Scientist: The target is the DNA repair protein RecO from Sphingomonadales, possibly just one domain of it: MQLTDTALILSALPHGETGAVVRVLTADHGLRAGFVAGGRGRTLRPVLQPGNRVAVSLRGRAASQLPSMTLELLQSRALLAFDPTSAAALDWLTRLTAATLPEADAHPALFTALDGVLNAMDGPIAGWAMGIPRYELLLLTELGFGLDLTTCALTGVREGLAFVSPNSGRAVSAAAVAGTDYRDKLLPLPAFLLTGGSATTDQLGAALRLTAHFLPRLPGLPDQKMRERVLRDLASGG

The starting binder is a nanobody, numbered sequentially along its chain: QVQLVETGGGLVQPGGSLRLSCTASGFIVWLYEMTWYRQAPGKQRELVAVIDGFFNITNYTDSVRGRFTISRDNTKNMVYLQMNSLKPEDTAVYYCNVYRSKSWGQGTQVTVSS

Modelled complex:
Amino acid sequence: MQLTDTALILSALPHGETGAVVRVLTADHGLRAGFVAGGRGRTLRPVLQPGNRVAVSLRGRAASQLPSMTLELLQSRALLAFDPTSAAALDWLTRLTAATLPEADAHPALFTALDGVLNAMDGPIAGWAMGIPRYELLLLTELGFGLDLTTCALTGVREGLAFVSPNSGRAVSAAAVAGTDYRDKLLPLPAFLLTGGSATTDQLGAALRLTAHFLPRLPGLPDQKMRERVLRDLASGG
Amino acid sequence: QVQLVETGGGLVQPGGSLRLSCTASGFIVWLYEMTWYRQAPGKQRELVAVIDGFFNITNYTDSVRGRFTISRDNTKNMVYLQMNSLKPEDTAVYYCNVYRSKSWGQGTQVTVSS
Repeated sequence: MQLTDTALILSALPHGETGAVVRVLTADHGLRAGFVAGGRGRTLRPVLQPGNRVAVSLRGRAASQLPSMTLELLQSRALLAFDPTSAAALDWLTRLTAATLPEADAHPALFTALDGVLNAMDGPIAGWAMGIPRYELLLLTELGFGLDLTTCALTGVREGLAFVSPNSGRAVSAAAVAGTDYRDKLLPLPAFLLTGGSATTDQLGAALRLTAHFLPRLPGLPDQKMRERVLRDLASGG
Repeated sequence: QVQLVETGGGLVQPGGSLRLSCTASGFIVWLYEMTWYRQAPGKQRELVAVIDGFFNITNYTDSVRGRFTISRDNTKNMVYLQMNSLKPEDTAVYYCNVYRSKSWGQGTQVTVSS
């Protein structure tokens, strides 16, 4: 195997005396793992931090061997560590991606979306936090567990979609359940998830609860401690 | 299966306007970065406009900035390109694309001539 690509660092774990096994999300070649010689040394340790954008080269023999990986830093995200909420969000998104994404299958949309959310984290939390539930929805969709938010499950209408069935993941219009006890069994669907605009604090909370309900569909879902920290920070007015 | 169908092209005089539409199937447009490209005869396909899936951030190539507007209607799963103040150099086949996919539709012809 020989390839070169742009990638985002997802994890770096110690291996041997001086090296690391690094997992990256590549722009065009999916999730890849490789051995980085000297990866725990002073030169490479800052390059291997999760969230960094790198130029990556992989070289190896058959697919049964862990390839050798070399890296060049393109964009550091080390400054995100100075804000605890941004650090928690970065940790959550990189761990979620590494834990759930199968190796090698190309997911360029996830690369673009993750890189974009990390770029937005340079700004105020109000400008990027809505990227978290959107990334989670994209991940669910890319792995075949996506929600059906295009039409009402009960009537087929495209307008007035206000809820999601927790069992099926299908949207439901407000009109279809008005005045019924069934409405109380449904998850709220905040409008910004349909329109692509900005979100109020209440809408963001509803979106994060919605995606939290469906994340367990993903095999290998990691613990959500850092996600919960982001949620608490948003609820306390950040 | 991802499919993109472009419509709305036509013949227009300089200074006129057209609105192009892109109907998407097989994916939800607001989850993805969407783009418009154009290809004039004998030239390479070039980027025209981009809309970010998550933040609705738009960007444009310099030659169309201020004249063209990319937008989308997520309820119809459609992307639009509003083209105002059209010039003969805008003559091309216009394509929409989902975030640098290698899969292209047939495009829609825009012809600007006096």

Colleague: Every structure and binding effect discussed here is computed by prediction, and none is measured in a laboratory.

Scientist: The first trial combines Ile28Pro and Tyr32Trp, both in the binder's CDR1. What happens?

Colleague: The modelled interaction gets much weaker, so the starting design remains the parent. Ile28 only grazes the target's Leu147, whereas Tyr32 rests against its Ala109 and Leu138 and hydrogen bonds to Glu142. Tryptophan lacks tyrosine's hydroxyl, and proline restricts the backbone. Either could matter, but the variant has no reliable placement to examine.

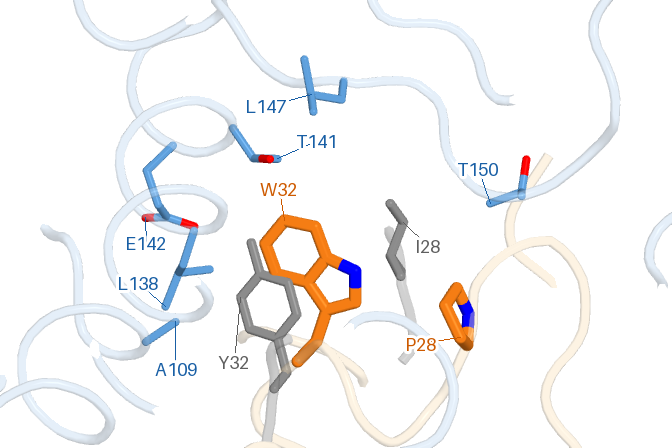
Ile28Pro and Tyr32Trp near the target's Ala109, Leu138, Glu142 and Leu147, with old side chains gray, new ones orange and target residues blue. These views use one predicted model apiece and draw its polar contacts as dashes; the description keeps to bonds found in a majority of the models.

Scientist: What about Phe55Leu in CDR2 with Tyr99Phe in CDR3?

Colleague: That pair is expected to reduce affinity sharply. In the parent, Phe55 covers a largely nonpolar target patch of Val117, Ala120, Trp128, Met130 and Gly131, while Tyr99 meets Pro108 and Thr112. One replacement removes a ring and the other a hydroxyl. The variant's position is uncertain, and their effects can't be separated.

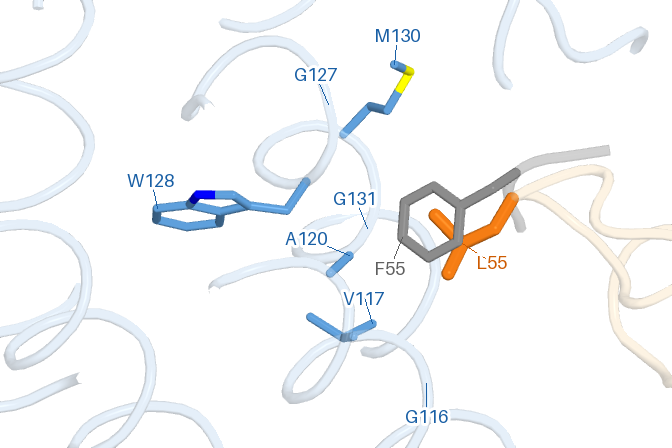
Phe55Leu beside the target's Val117, Ala120, Trp128, Met130 and Gly131.

Scientist: And Phe55Trp alone?

Colleague: The modelled interaction again becomes far weaker, with no dependable binding arrangement. Tryptophan is still aromatic, so that property alone seems insufficient. Its larger ring system may not fit the space by the target's Val117 and Ala120.

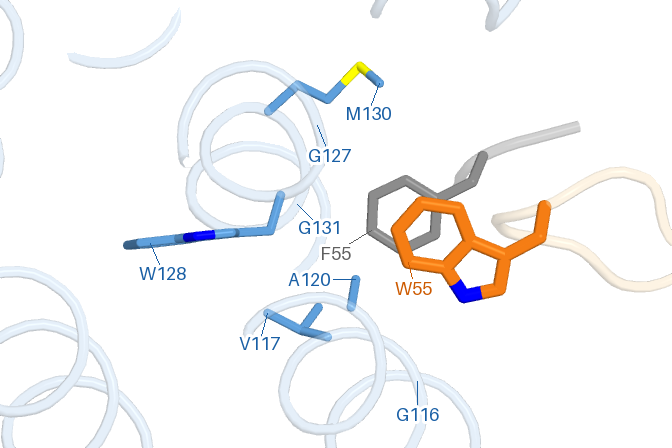
Phe55Trp with the target's Val117, Ala120, Trp128 and Met130.

Scientist: How does Leu31Ile in CDR1 fare?

Colleague: It is expected to reduce affinity greatly. The parent's Leu31 nestles against Leu137, Leu138 and Thr141 on a target helix. Isoleucine is equally large and similarly hydrophobic but branches nearer the backbone, which suggests that shape matters here. That is an inference, since the variant can't be placed with confidence.

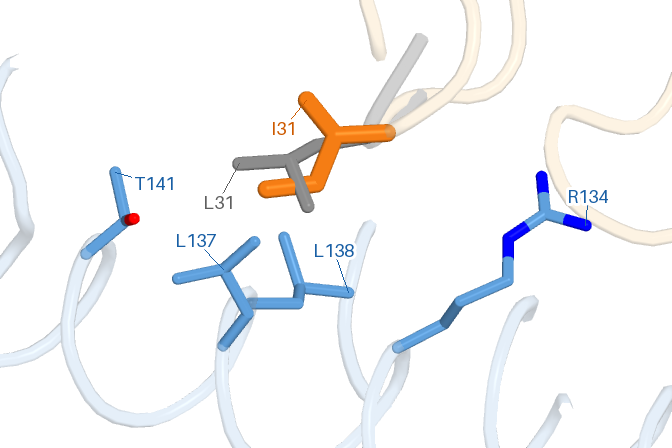
Leu31Ile next to the target's Arg134, Leu137, Leu138 and Thr141.

Scientist: What comes of Tyr32Trp together with Phe55Val?

Colleague: A much weaker modelled interaction, and no trustworthy docking. The pair alters both the residue that hydrogen bonds to the target's Glu142 and the ring covering its Val117 and Ala120. Valine may be too short for that patch, though this trial can't apportion blame.

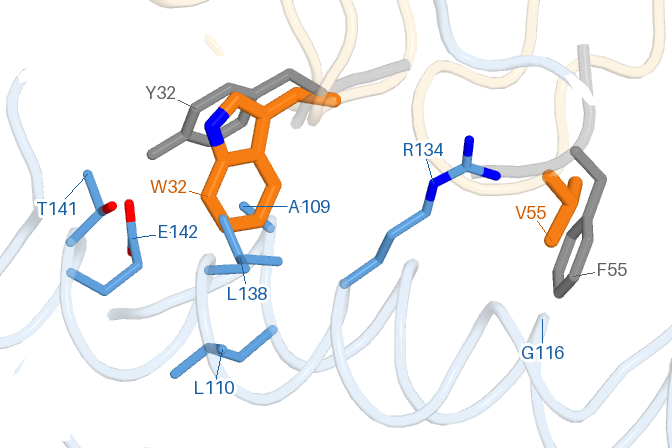
Tyr32Trp and Phe55Val overlaid on the parent's pose, with the target's Ala109, Gly116, Leu138 and Glu142.

Scientist: Next are Trp30Ser and Glu33Asp, both in CDR1.

Colleague: The modelled interaction gets stronger, and this variant becomes the parent. Trp30 lies against the target's Leu137 and Leu193 and hydrogen bonds to the Leu193 backbone. Ser30 instead hydrogen bonds to Arg134 through both backbone and side chain, bonds to the Leu194 backbone and touches Thr195. Where Glu33 only brushes the target's Thr112, the shorter Asp33 hydrogen bonds to it.

Scientist: Does anything else shift?

Colleague: The binder's Ile28 gains contact with the target's Leu194, and Leu31 with Arg134. Phe55 trades Trp128 and Gly131 for Gly116, and Phe54 loses a backbone hydrogen bond to Arg134. Smaller polar side chains may let CDR1 settle better, but neither replacement can take the credit alone.

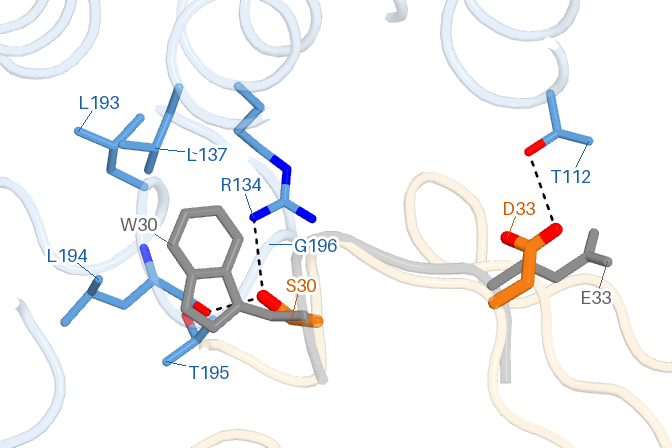
Trp30Ser and Glu33Asp with the target's Thr112, Arg134, Leu193, Leu194 and Thr195.

Scientist: What does Tyr32Trp do by itself in this parent?

Colleague: It is expected to reduce affinity drastically, and the binder no longer settles convincingly. This isolates the replacement. Tyr32 offers a ring to the target's Ala109 and Leu138 and a hydroxyl to Glu142, and the bulkier tryptophan probably can't match that geometry. It may also account for the earlier losses that include it.

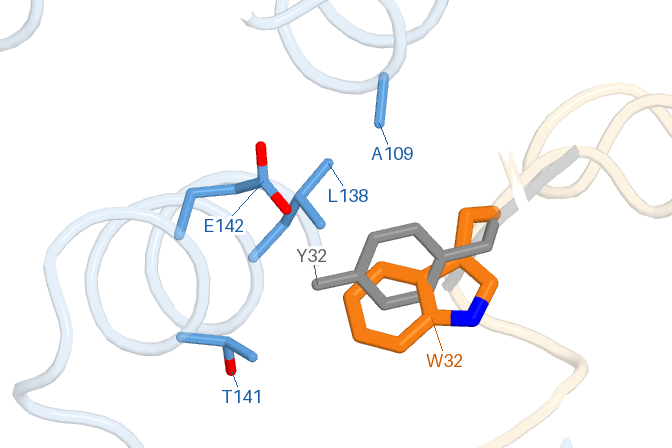
Tyr32Trp superimposed on the parent's pose, beside the target's Ala109, Leu138, Thr141 and Glu142.

Scientist: And Gly26Glu, at the start of CDR1?

Colleague: The modelled interaction gets weaker, so glycine stays. Gly26 just skims Thr150 in a target loop, and glutamate finds no lasting partner. Those contacts explain little, though losing glycine's backbone freedom might matter.

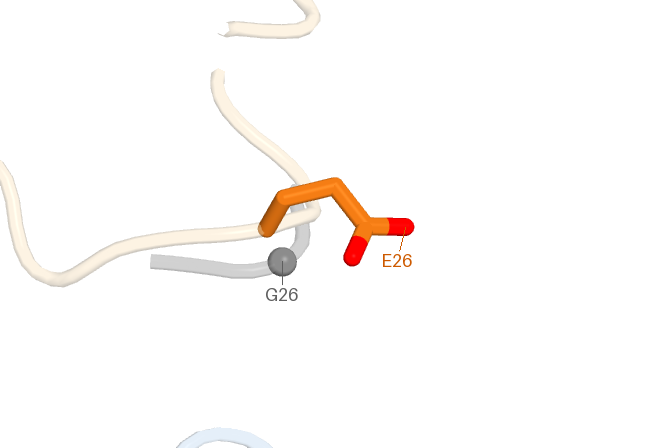
Gly26Glu, with no target residue near enough to be drawn.

Scientist: What about Phe54Asp with Phe55Ile in CDR2?

Colleague: Together they are expected to reduce affinity severely, and the prediction gives no credible complex. The parent's Phe54 sits between two target helices, against Ala113, Val117, Gly131, Arg134, Tyr135 and Leu138. Despite the nearby arginine, a charged aspartate is probably costly in that mostly nonpolar pocket. Ile55 also removes the ring facing Gly116, Val117 and Ala120, so both may contribute.

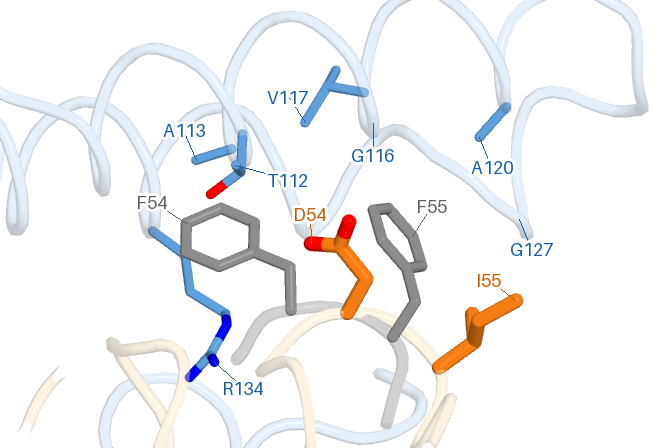
Phe54Asp and Phe55Ile laid onto the parent's pose, with the target's Ala113, Val117, Ala120 and Arg134.

Scientist: How does Phe54Trp compare with the parent?

Colleague: Its modelled interaction is weaker. Trp54 touches the same target residues as phenylalanine, but the neighbouring Phe55 loses contact with the target's Val117. The pocket seems to admit the bigger ring at its neighbour's expense.

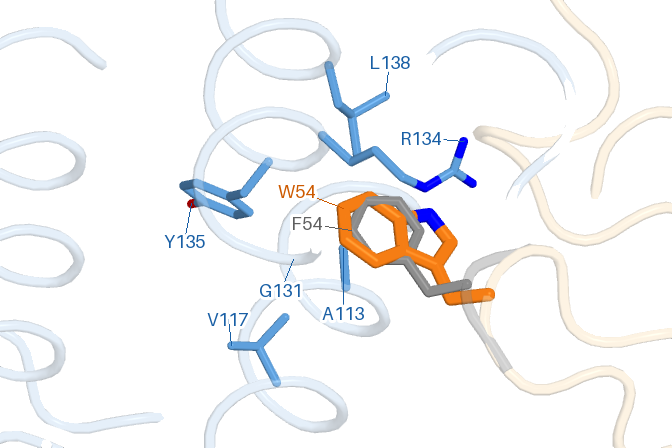
Phe54Trp among the target's Ala113, Val117, Gly131, Arg134, Tyr135 and Leu138.

Scientist: What if Ile28Met accompanies Tyr32Trp?

Colleague: The modelled interaction gets far weaker, leaving the binder's placement unresolved. Ile28 leans on the target's Leu149 and Leu194 in the parent, which methionine could plausibly do too. But Tyr32Trp, at the Glu142 contact, already causes a large predicted loss alone, so this says little about methionine.

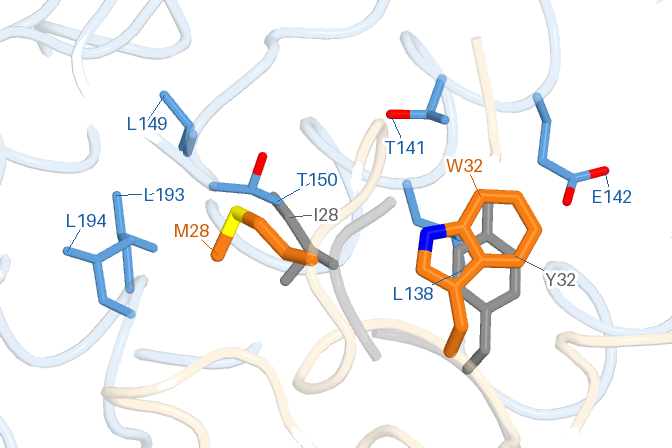
Ile28Met and Tyr32Trp near the target's Leu138, Glu142, Leu149 and Leu194.

Scientist: And Leu31Phe with Tyr32Ile?

Colleague: They are expected to reduce affinity by a wide margin, with no well-defined complex. Phenylalanine may crowd the spot Leu31 fills against the target's Arg134, Leu137 and Leu138, and isoleucine's side chain can't hydrogen bond to Glu142. Either could be responsible.

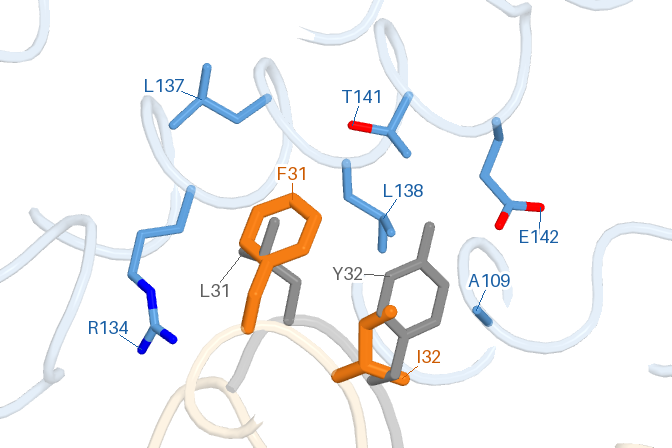
Leu31Phe and Tyr32Ile facing the target's Ala109, Arg134, Leu137, Leu138 and Glu142.

Scientist: How about Ile28Leu in CDR1 with Asp52Gln in CDR2?

Colleague: This pair is expected to enhance affinity, and both replacements pass into the new parent. Leu28 keeps isoleucine's contacts with the target's Leu149 and Leu194 and adds Thr150. Asp52 has no consistent target partner, while Gln52 lightly touches Thr112. The gain comes even though Ser30 loses its side-chain hydrogen bond to the target's Arg134. Leucine's shape or the removed charge could be helping.

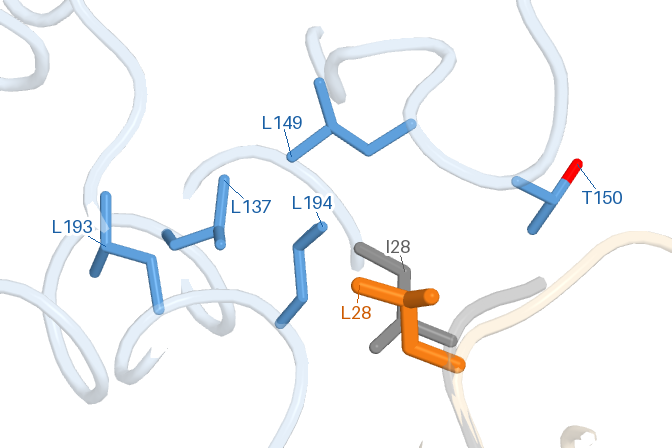
Ile28Leu beside the target's Leu137, Leu149, Thr150 and Leu194.

Scientist: What does Asn56Gly in CDR2 do?

Colleague: The modelled interaction is essentially unchanged, and the parent keeps asparagine. Asn56 hydrogen bonds to the backbone of the target's Gly196 in the starting design, but in this parent it has no stable contact, and glycine makes none either. There is apparently little to lose.

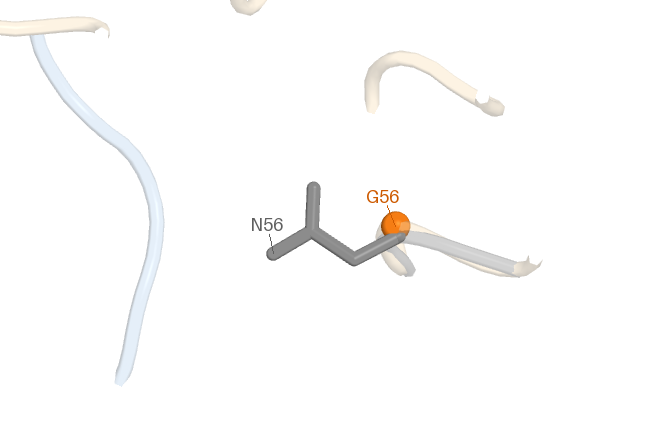
Asn56Gly, with no target residue within drawing range.

Scientist: And Val29Phe in CDR1?

Colleague: The modelled interaction gets stronger, and the replacement is kept. Neither valine nor phenylalanine holds a contact with the target, so the effect looks indirect. The binder's Leu28 moves from the target's Thr150 and Leu194 onto Leu137, and Ser30 regains its side-chain hydrogen bond to Arg134. The larger ring may adjust how CDR1 sits.

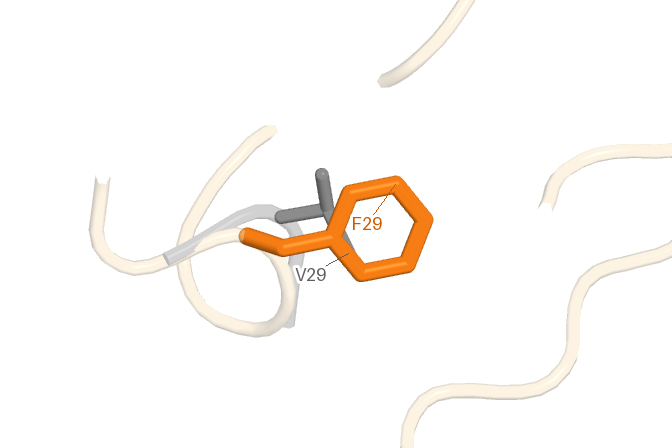
Val29Phe, shown without target residues because none lies close enough.

Scientist: Which design comes out best overall?

Colleague: That one, carrying Ile28Leu, Val29Phe, Trp30Ser, Glu33Asp and Asp52Gln. Its interface is predicted with confidence, and its modelled interaction is much stronger than the starting design's.

Its sequence is: QVQLVETGGGLVQPGGSLRLSCTASGFLFSLYDMTWYRQAPGKQRELVAVIQGFFNITNYTDSVRGRFTISRDNTKNMVYLQMNSLKPEDTAVYYCNVYRSKSWGQGTQVTVSS

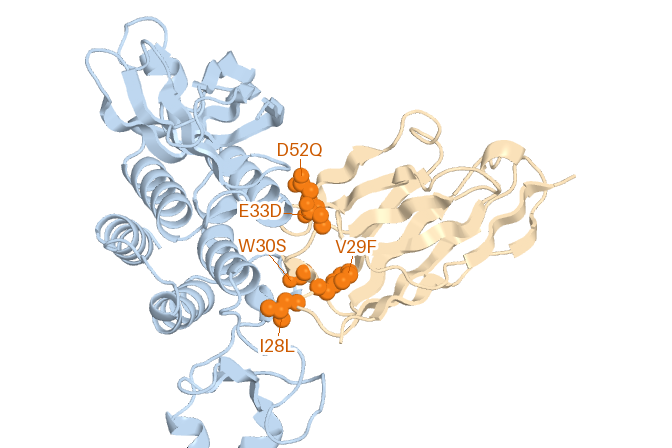
The whole final complex, with the target pale blue, the binder pale orange and side chains that differ from the start as orange spheres.

Scientist: So what does this target want from a binder?

Colleague: The predictions favor closely fitting hydrophobic side chains on its helices. That means phenylalanine at binder position 54, between the target's Val117 and Tyr135, another at 55 over Val117 and Ala120, and leucine at 31 against Leu137 and Leu138. Position 32 appears to need tyrosine, which both packs and hydrogen bonds to Glu142.

Around that core, they favor short polar side chains as a pair, Ser30 for the target's Arg134 and Leu194 backbone and Asp33 for its Thr112. Leu28, lying against the target's Leu137 and Leu149, is favored together with Gln52, and Phe29 seems to support CDR1 indirectly. The final model also has the binder's Arg100 in a salt bridge with the target's Asp28, though no trial probes it.

The predictions argue against tryptophan at binder positions 32, 54 and 55, isoleucine at 31 and glutamate at 26. At the core, even a chemically similar side chain is best avoided if it changes the shape.